The target is a flavin reductase family protein from Mycobacteriales.

Target sequence: MISVDSQPVHRQLRACMAEFPTGVTVVTTVGGDGVPRGSTANAVTSLSLHPPLLTVYFGQTSATLAAVRQSGTFAVNILAAAQSEVASAFAVTDDPTAWDNCAASEGPLGVPLIDGCVAWLACRVEDYLPGGDHQIVVGEVIATGRLSDACEPLIFHRGGFR

Starting binder sequence: MREVLEQMARIVYELSNVTPEQRAEIRRLAREVLESEGPRRRRLWRFKMALQRWHRRYFGGSPSKKVMSRIRRLIYAQ

Structure prediction before any mutation:
């Protein structure tokens, strides 16, 4: 007997995608008010090498997306395994206390770079594309850095960090 | 500008277990940041980041919750 899953497809989608391990990032920017913002994101994809492009996805009401629209710039901060608390802090929507336990510096384009990351990419927005309940942001990679090849990345799998 | 510098100086003064050389360093960084270009809140956020980097270098981790709360209140003050 083949069992047919009776759950709505969007729940099945979420459950199946949870089996796909990803890295973990914090996407950072500075809004028009001069205040840095950041959001944890595990759905970041390399898009093109020539020109150098990547994609990031934001919910339509994301405060970080609003700040990205104001600045036209952002950084992708690829977290290290030791940074699970940073990932958790920036997963809470628009919580300014997330920066209390997170040292950062000002990077190219003025974007915040989180200290201790495996790597970072500073981006200029190239385009905004609709994606259902999300906004796709295409970023042109302007500058990059890697802090240490010995540093293990933070992994997200089945709703947890490892 | 003068009031913000005084409040920042009080924050720096209240840091514990800091050598005179370390205190002079962070005081100098605060002045440089506040004299930089940009809106007041952006400059105060730069100071916050500089203080956190400086603190991590010498002591590991971030300054105390009390210090971080004071900085946030300064940033969001009228």
């Amino acid at each position: 007997m083949i069992s047919v899953d009776s759950q709505p497809v969007h729940r099945q989608l979420r459950a199946c995608m949870a089996e796909f391990p990803t890295g973990v990032t914090v996407v950072t920017t500075v809004g028009g008010d001069g205040v840095p913002r950041g959001s944890t994101a595990n759905a970041v994809t390399s898009l093109s090498l020539h020109p150098p492009l990547l994609t990031v996805y934001f919910g339509q009401t994301s405060a970080t997306l609003a700040a990205v629209r104001q600045s036209g710039t952002f950084a992708v901060n690829i977290l290290a395994a030791a940074q699970s608390e940073v990932a958790s802090a920036f997963a809470v929507t628009d919580d300014p206390t997330a920066w209390d336990n997170c040292a950062a510096s000002e990077g190219p384009l003025g974007v915040p770079l989180i200290d201790g990351c495996v790597a970072w990419l500073a981006c200029r927005v190239e385009d905004y594309l609709p994606g259902g309940d999300h906004q796709i942001v295409v970023g042109e990679v302007i500058a990059t850095g890697r802090l240490s090849d010995a540093c293990e990345p933070l992994i997200f799998h089945r709703g947890g960090f490892r | 500008m003068r009031e913000v510098l005084e409040q920042m100086a009080r924050i720096v003064y209240e840091l514990s277990n800091v050598t005179p050389e370390q205190r002079a360093e962070i005081r100098r960084l605060a002045r440089e940041v506040l004299e930089s270009e940009g809106p007041r809140r952006r400059r105060l956020w730069r100071f916050k980041m500089a203080l956190q980097r400086w603190h991590r270098r010498y002591f590991g981790g971030s300054p105390s919750k009390k210090v971080m709360s004071r900085i946030r209140r300064l940033i969001y003050a009228q």

All structures and binding effects described here are computed predictions, and none has been measured.

Step 1 makes the mutation R42->N in helix 3 of the binder. The starting design has no reliable placement on the target, so R42 has no contacts to describe. Predicted affinity decreases. The variant cannot be placed either, which leaves the loss unexplained, and the starting design is retained.

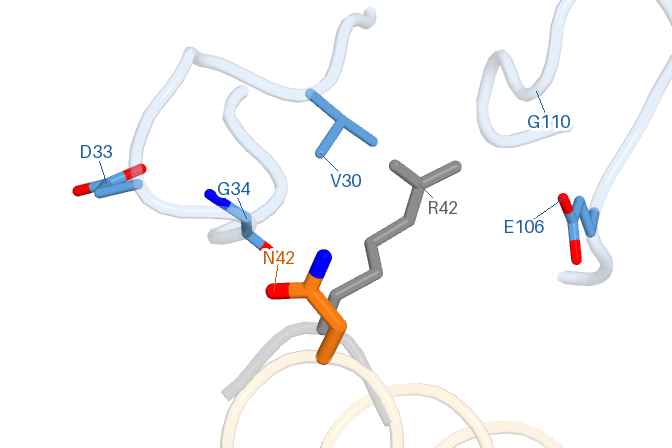
R42->N with target V30, D33, G34, E106 and G110, showing the old side chain in gray, the new one in orange and target residues in blue. Dashes in these pictures mark polar contacts in a single prediction; a bond that most other predictions lack is treated as absent in the text.

Step 2 combines W45->F and R56->I, both in helix 3 and neither with defined contacts. Predicted affinity is about the same. There is still no dependable binding geometry to interpret, and neither mutation is kept.

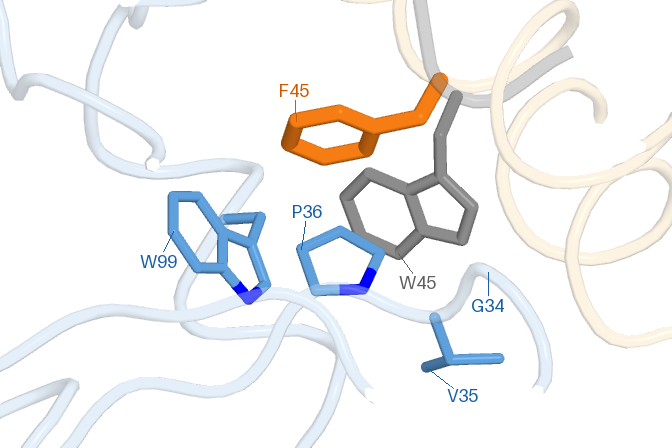
W45->F with target G34, V35, P36 and W99.

Step 3 tries M49->F, at another helix 3 residue with no assignable partners. Predicted affinity increases greatly, making this the best design so far. The binder now has a defined position, with F49 against target P36, W99, A103 and A104. A rigid aromatic ring probably fills this hydrophobic patch better than flexible methionine, anchoring the helix.

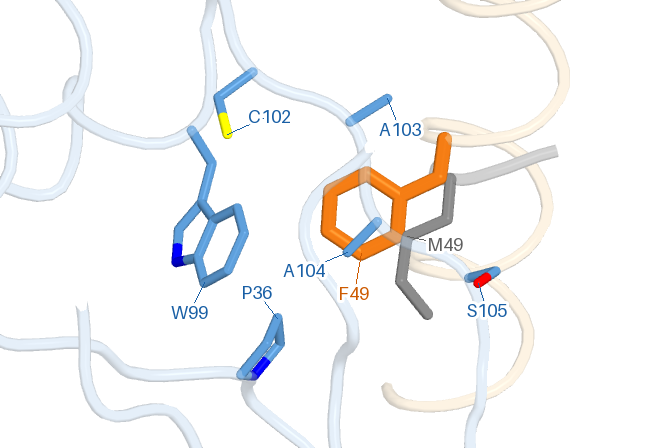
M49->F with target P36, W99, A103 and A104.

Step 4 introduces Q52->Y. Binder Q52 hydrogen-bonds to the backbone of target W99 and D100 and rests against A103. The mutation is computed to be roughly neutral, so Q52 stays. Tyrosine bonds instead to the backbone of target N101 and lies along N101, C102 and A103. Among other shifts, binder K48 gains a salt bridge to target D100, while binder F49 loses target P36. The gains and losses may simply cancel.

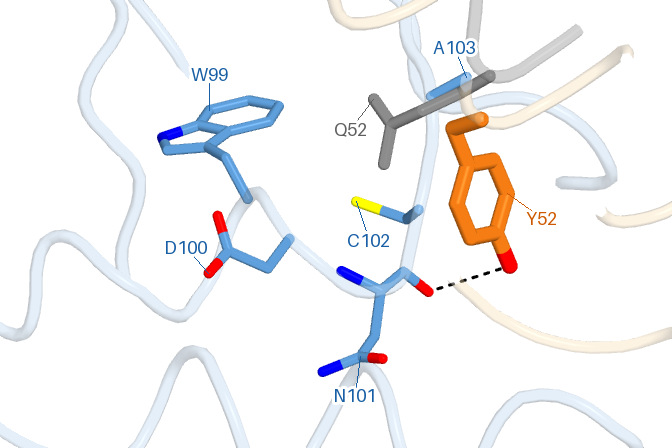
Q52->Y with target residues W99 through A103.

Step 5 pairs R42->E with F49->L. Binder R42 touches target V30 and G34, forms a salt bridge with E106 and hydrogen-bonds to the G110 backbone, while binder F49 occupies the hydrophobic patch. Predicted affinity decreases sharply, and the pair is discarded. The binder no longer has a reliable placement. Glutamate may be repelled by target E106, and leucine may underfill the patch, but the two effects cannot be separated.

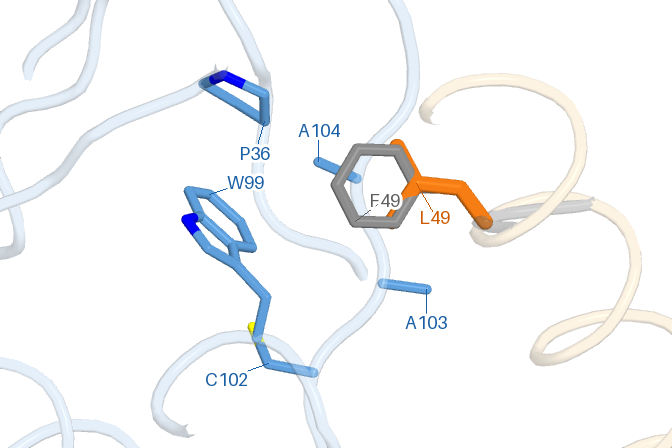
F49->L, drawn on the earlier design's pose, with target P36, W99, A103 and A104.

Step 6 makes R42->Q and W45->V. Binder R42 holds the salt bridge to target E106, and binder W45 lies against target V35, P36 and W99. The combination is computed to be strongly unfavorable and is dropped. Of the old target partners, glutamine keeps only G34 and valine only P36. New contacts elsewhere, including a hydrogen bond from binder S62 to target N101, apparently cannot replace the lost charge pairing and nonpolar surface.

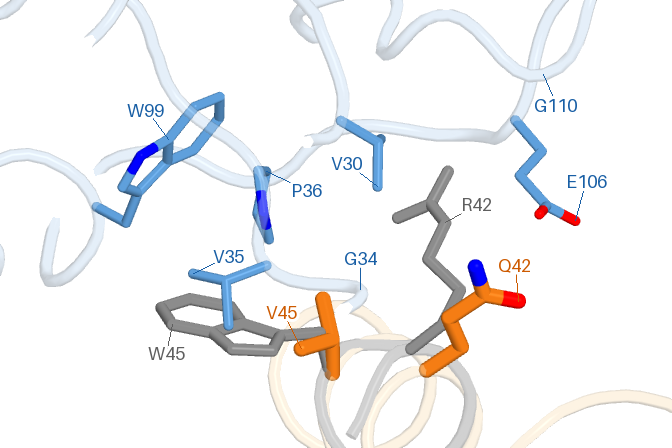
R42->Q and W45->V with target G34, V35, P36, W99 and E106.

Step 7 brings together R53->H and Y76->E. Binder R53 forms a salt bridge with target D115 and bonds to the A104 backbone, while binder Y76, in helix 4, leans on target P96. Predicted affinity increases, and both mutations enter the best design so far. Histidine hydrogen-bonds to target D115, and glutamate only grazes target P96. Binder K48 gains a bond to the target C102 backbone and binder R72 gains packing against target D100, though binder Q52 loses its bonds to target W99 and D100. The benefit may come from this rearrangement, since the mutated residues' own contacts do not explain it.

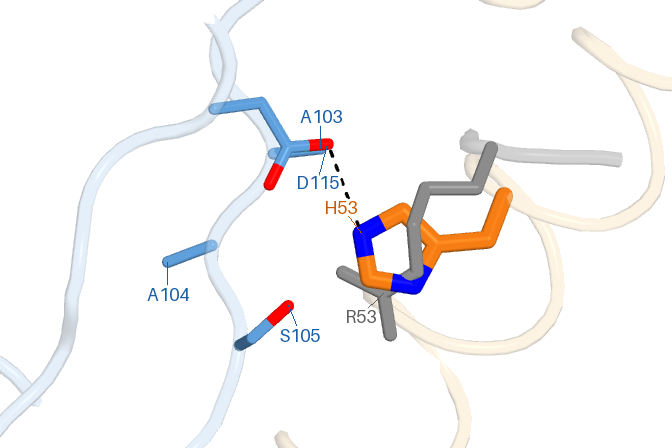
R53->H with target A103, A104, S105 and D115.

Step 8 tests W45->Y and K48->Y. Binder W45 covers target V35, P36 and W99, and binder K48 hydrogen-bonds to the backbone of target W99 and C102. The pair is computed to be unfavorable and is not kept. Binder Y45 misses target W99, although binder Y48 contacts it and bonds to target D100. Binder R42 also loses its salt bridge to target E106, and binder F49 loses target A103. The tyrosines may shift how helix 3 sits.

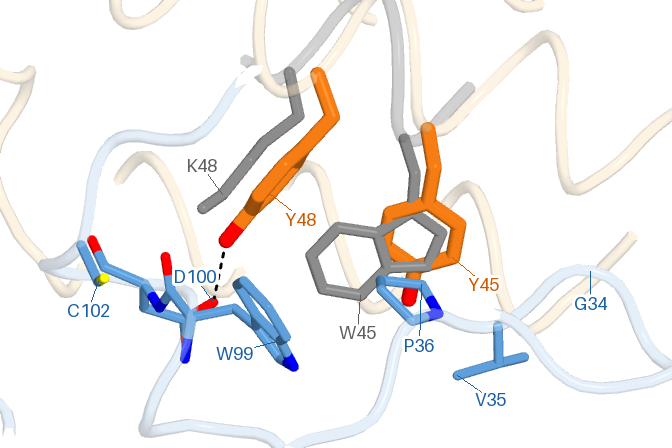
W45->Y and K48->Y with target V35, P36, W99, D100 and C102.

Step 9 is M68->I, at a helix 4 residue that touches target D100. Predicted affinity decreases, so methionine stays. Isoleucine touches the same target residue, and the contacts offer no explanation for the difference.

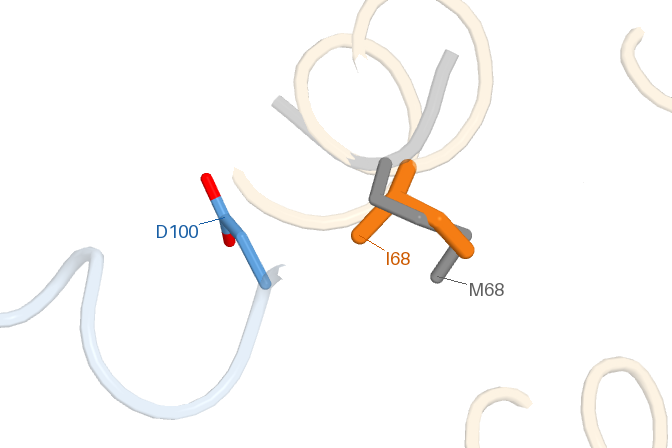
M68->I with target D100.

Step 10 combines F49->M and E76->I. Binder F49 contacts target P36, W99, A103 and A104, whereas binder E76 only brushes target P96. A large decrease in predicted affinity follows, and both are rejected. Methionine reaches only target A104 and S105, and isoleucine makes no lasting contact. Loss of the ring is the likely main cause, since step 3 isolates the reverse exchange.

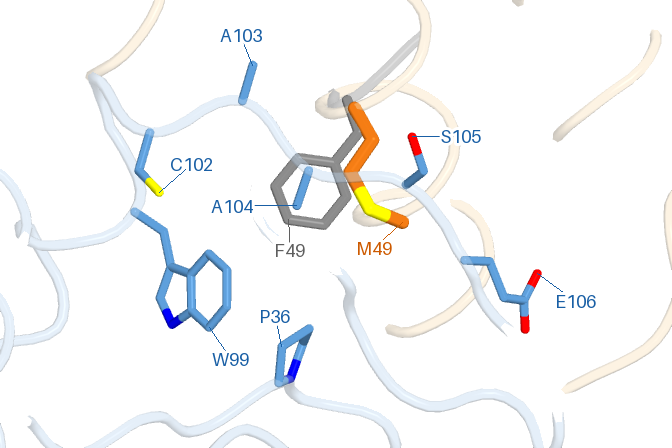
F49->M with target P36, W99, A103, A104 and S105.

Step 11 makes K48->N alone, replacing the lysine that bonds to the backbone of target W99 and C102. This mutation is computed to be strongly unfavorable, and lysine is retained. Asparagine has no persistent contact with the target, although binder Q52 gains a bond to the target A103 backbone. The shorter side chain probably cannot reach the carbonyl oxygens that accept hydrogen bonds from lysine.

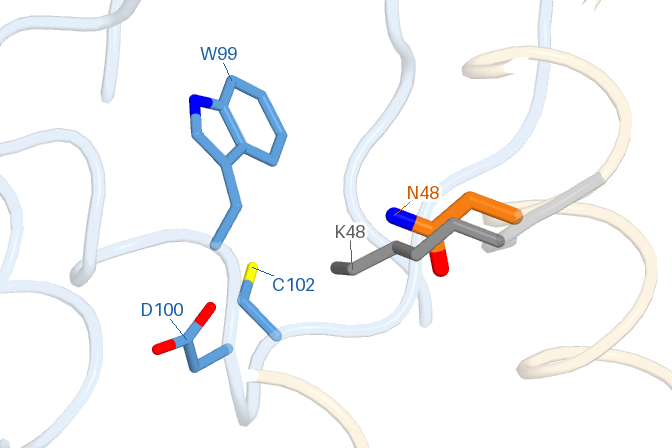
K48->N with target W99, D100 and C102.

Step 12 pairs W45->F with R72->Q. Binder W45 sits against target V35, P36 and W99, while binder R72 lies along target P96 and T97 and forms a salt bridge with D100. Predicted affinity decreases greatly, and the pair is set aside. The variant cannot be positioned with any certainty. A smaller ring and a lost positive charge could each contribute.

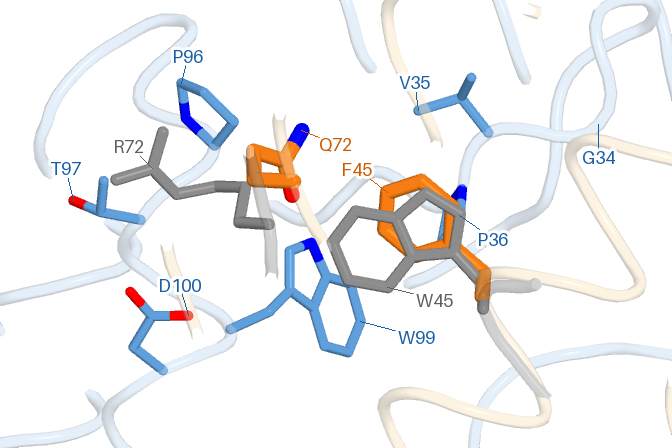
W45->F and R72->Q with target V35, P36, P96, T97, W99 and D100.

Step 13 introduces K48->E and F49->W, replacing the binder's backbone-bonding lysine and its neighbor in the hydrophobic patch. Together they are computed to be highly unfavorable, and neither is kept. No dependable binding geometry emerges. Glutamate cannot donate hydrogen bonds to carbonyls and may be repelled by target D100, while tryptophan may be too bulky for the patch.

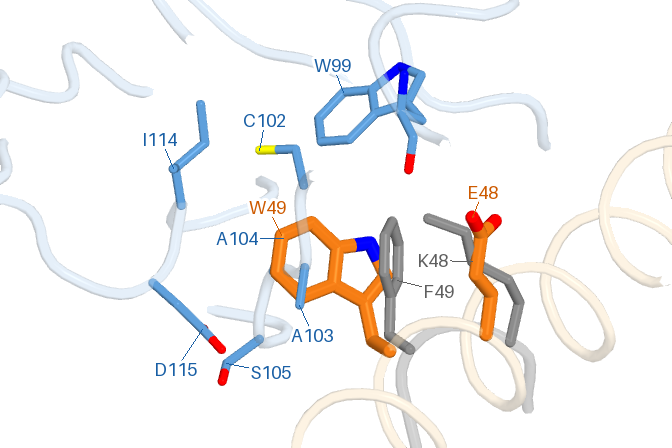
K48->E and F49->W, drawn on the earlier design's pose, with target W99, C102, A103 and A104.

Step 14 makes K65->L and E76->Q in helix 4, where the lysine touches target N101 and the glutamate skims target P96. Predicted affinity is essentially unchanged, so the step 7 design remains the best design so far. Leucine contacts target D100 and N101, glutamine stays at the fringe of target P96, and binder Q52 regains a bond to the target D100 backbone. Neither original charge appears essential in this setting.

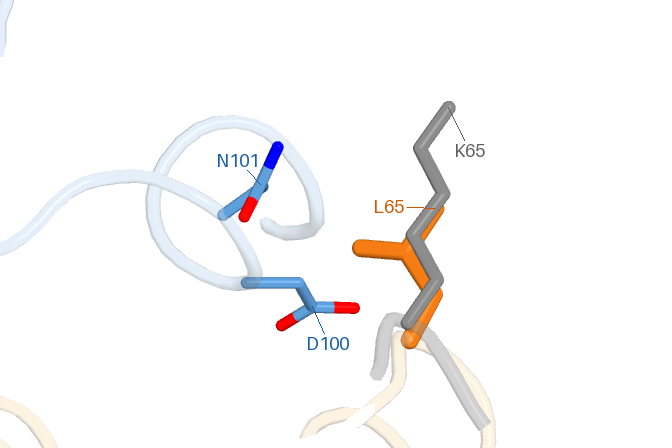
K65->L with target D100 and N101.

Step 15 tries W45->F with K48->A. Both original residues engage target W99, the tryptophan by packing and the lysine through a backbone hydrogen bond. Predicted affinity decreases steeply, and the mutations are discarded. The binder again lacks a reliable placement. Alanine cannot make lysine's bonds, which fits step 11, though the smaller ring at position 45 may add to the loss.

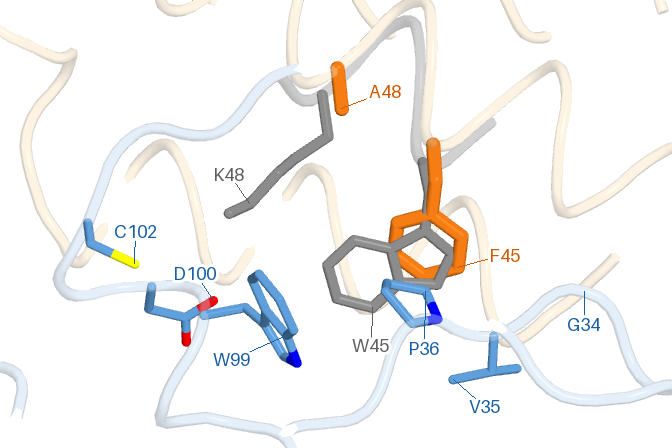
W45->F and K48->A with target V35, P36, W99 and C102.

Step 16 combines H53->R and P63->A. Binder H53 hydrogen-bonds to target D115, and binder P63, in helix 4, has only marginal contact with target N101. The pair is computed to be favorable and gives the new best design so far. Arginine recovers its salt bridge to target D115 and its bond to the A104 backbone, while alanine makes no sustained contact. Binder Q52 bonds again to the backbone of target W99 and D100, although some contacts disappear, including the bond from binder K48 to target C102 and the salt bridge from binder R56 to target D115. Arginine's reach may help, or removing proline may let helix 4 settle differently; neither is tested alone.

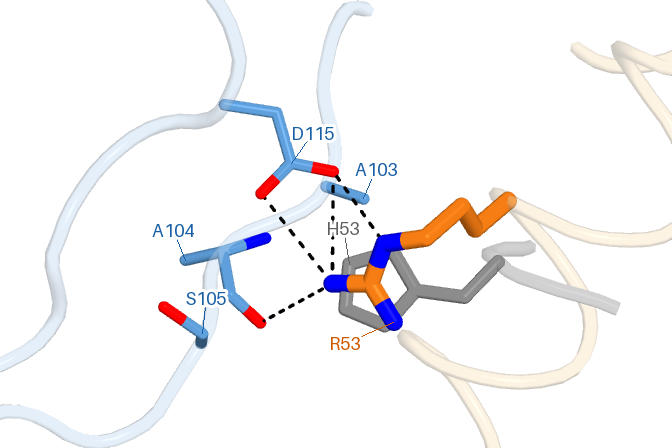
H53->R with target A103, A104, S105 and D115.

Step 17 tests K65->N and S69->N. Binder K65 now rests on target D100 and hydrogen-bonds to N101, while binder S69 hardly reaches target D100. Predicted affinity decreases, and both are dropped. Binder N65 keeps the bond to target N101 but loses the packing, as binder N69 bonds to target D100 and binder M68 regains contact with it. Since leucine is tolerated in step 14, position 65 may benefit from nonpolar surface, though the mutation at 69 could also be responsible.

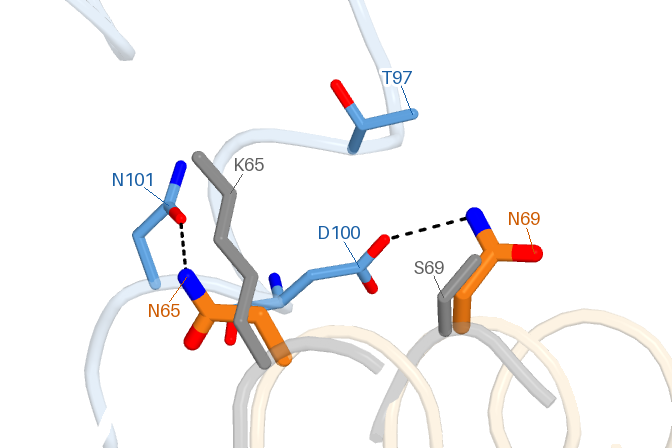
K65->N and S69->N with target T97, D100 and N101.

Step 18 makes K48->R and R72->Y. Binder K48 bonds to the target W99 backbone, and binder R72 contacts target P96 and T97 while pairing with D100. The result is computed to be strongly unfavorable and is not kept. Binder R48 trades the backbone bond for a salt bridge to target D100, and tyrosine retains only target P96. Binder F49 and Q52 also lose packing against target A103 and C102, respectively. Moving the salt bridge to another position apparently does not make up for these losses.

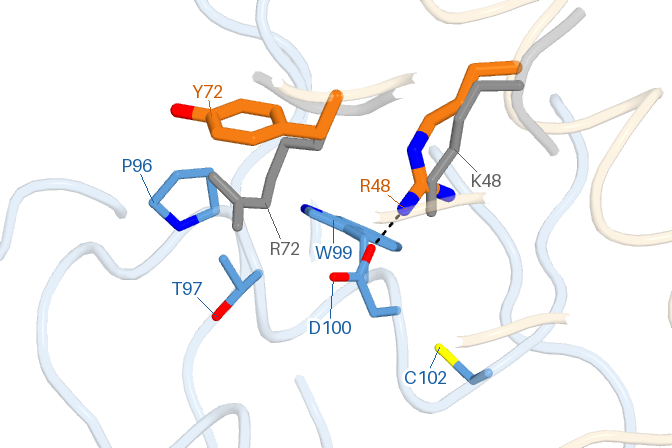
K48->R and R72->Y with target P96, T97, W99, D100 and C102.

The best design overall comes from step 16. It carries M49->F, P63->A and Y76->E, with position 53 back at its original arginine. Its modelled interface is well defined, and its predicted affinity is far above that of the start.

Final binder sequence: MREVLEQMARIVYELSNVTPEQRAEIRRLAREVLESEGPRRRRLWRFKFALQRWHRRYFGGSASKKVMSRIRRLIEAQ

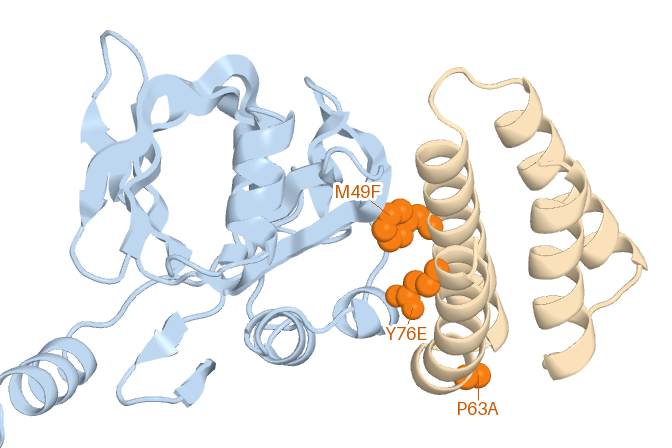
The final complex, with the target in pale blue, the binder in pale orange and the side chains that differ from the start as orange spheres.

Against this target, the predictions favor an aromatic core on binder helix 3. Phenylalanine at position 49, against target P36, W99, A103 and A104, has the clearest support, with tryptophan at 45 beside it on target P36 and W99. Around this core they favor hydrogen-bond donors long enough to reach the target backbone, especially binder K48. Binder Q52 plays a similar role but tolerates tyrosine.

At the edges, the favored design meets acidic residues with arginines: binder R46 pairs with target E106, binder R53 with target D115, and binder R72 with target D100. Binder R42 adds contacts to target V30, G34 and G110. In binder helix 4, methionine is preferred to isoleucine at 68, and either lysine or leucine appears acceptable at 65.

The predictions argue most directly against methionine at binder position 49 and asparagine at 48. Other replacements at those positions, shrinking binder W45, and removing binder R42 or R72 also look risky, although that evidence comes mostly from paired mutations.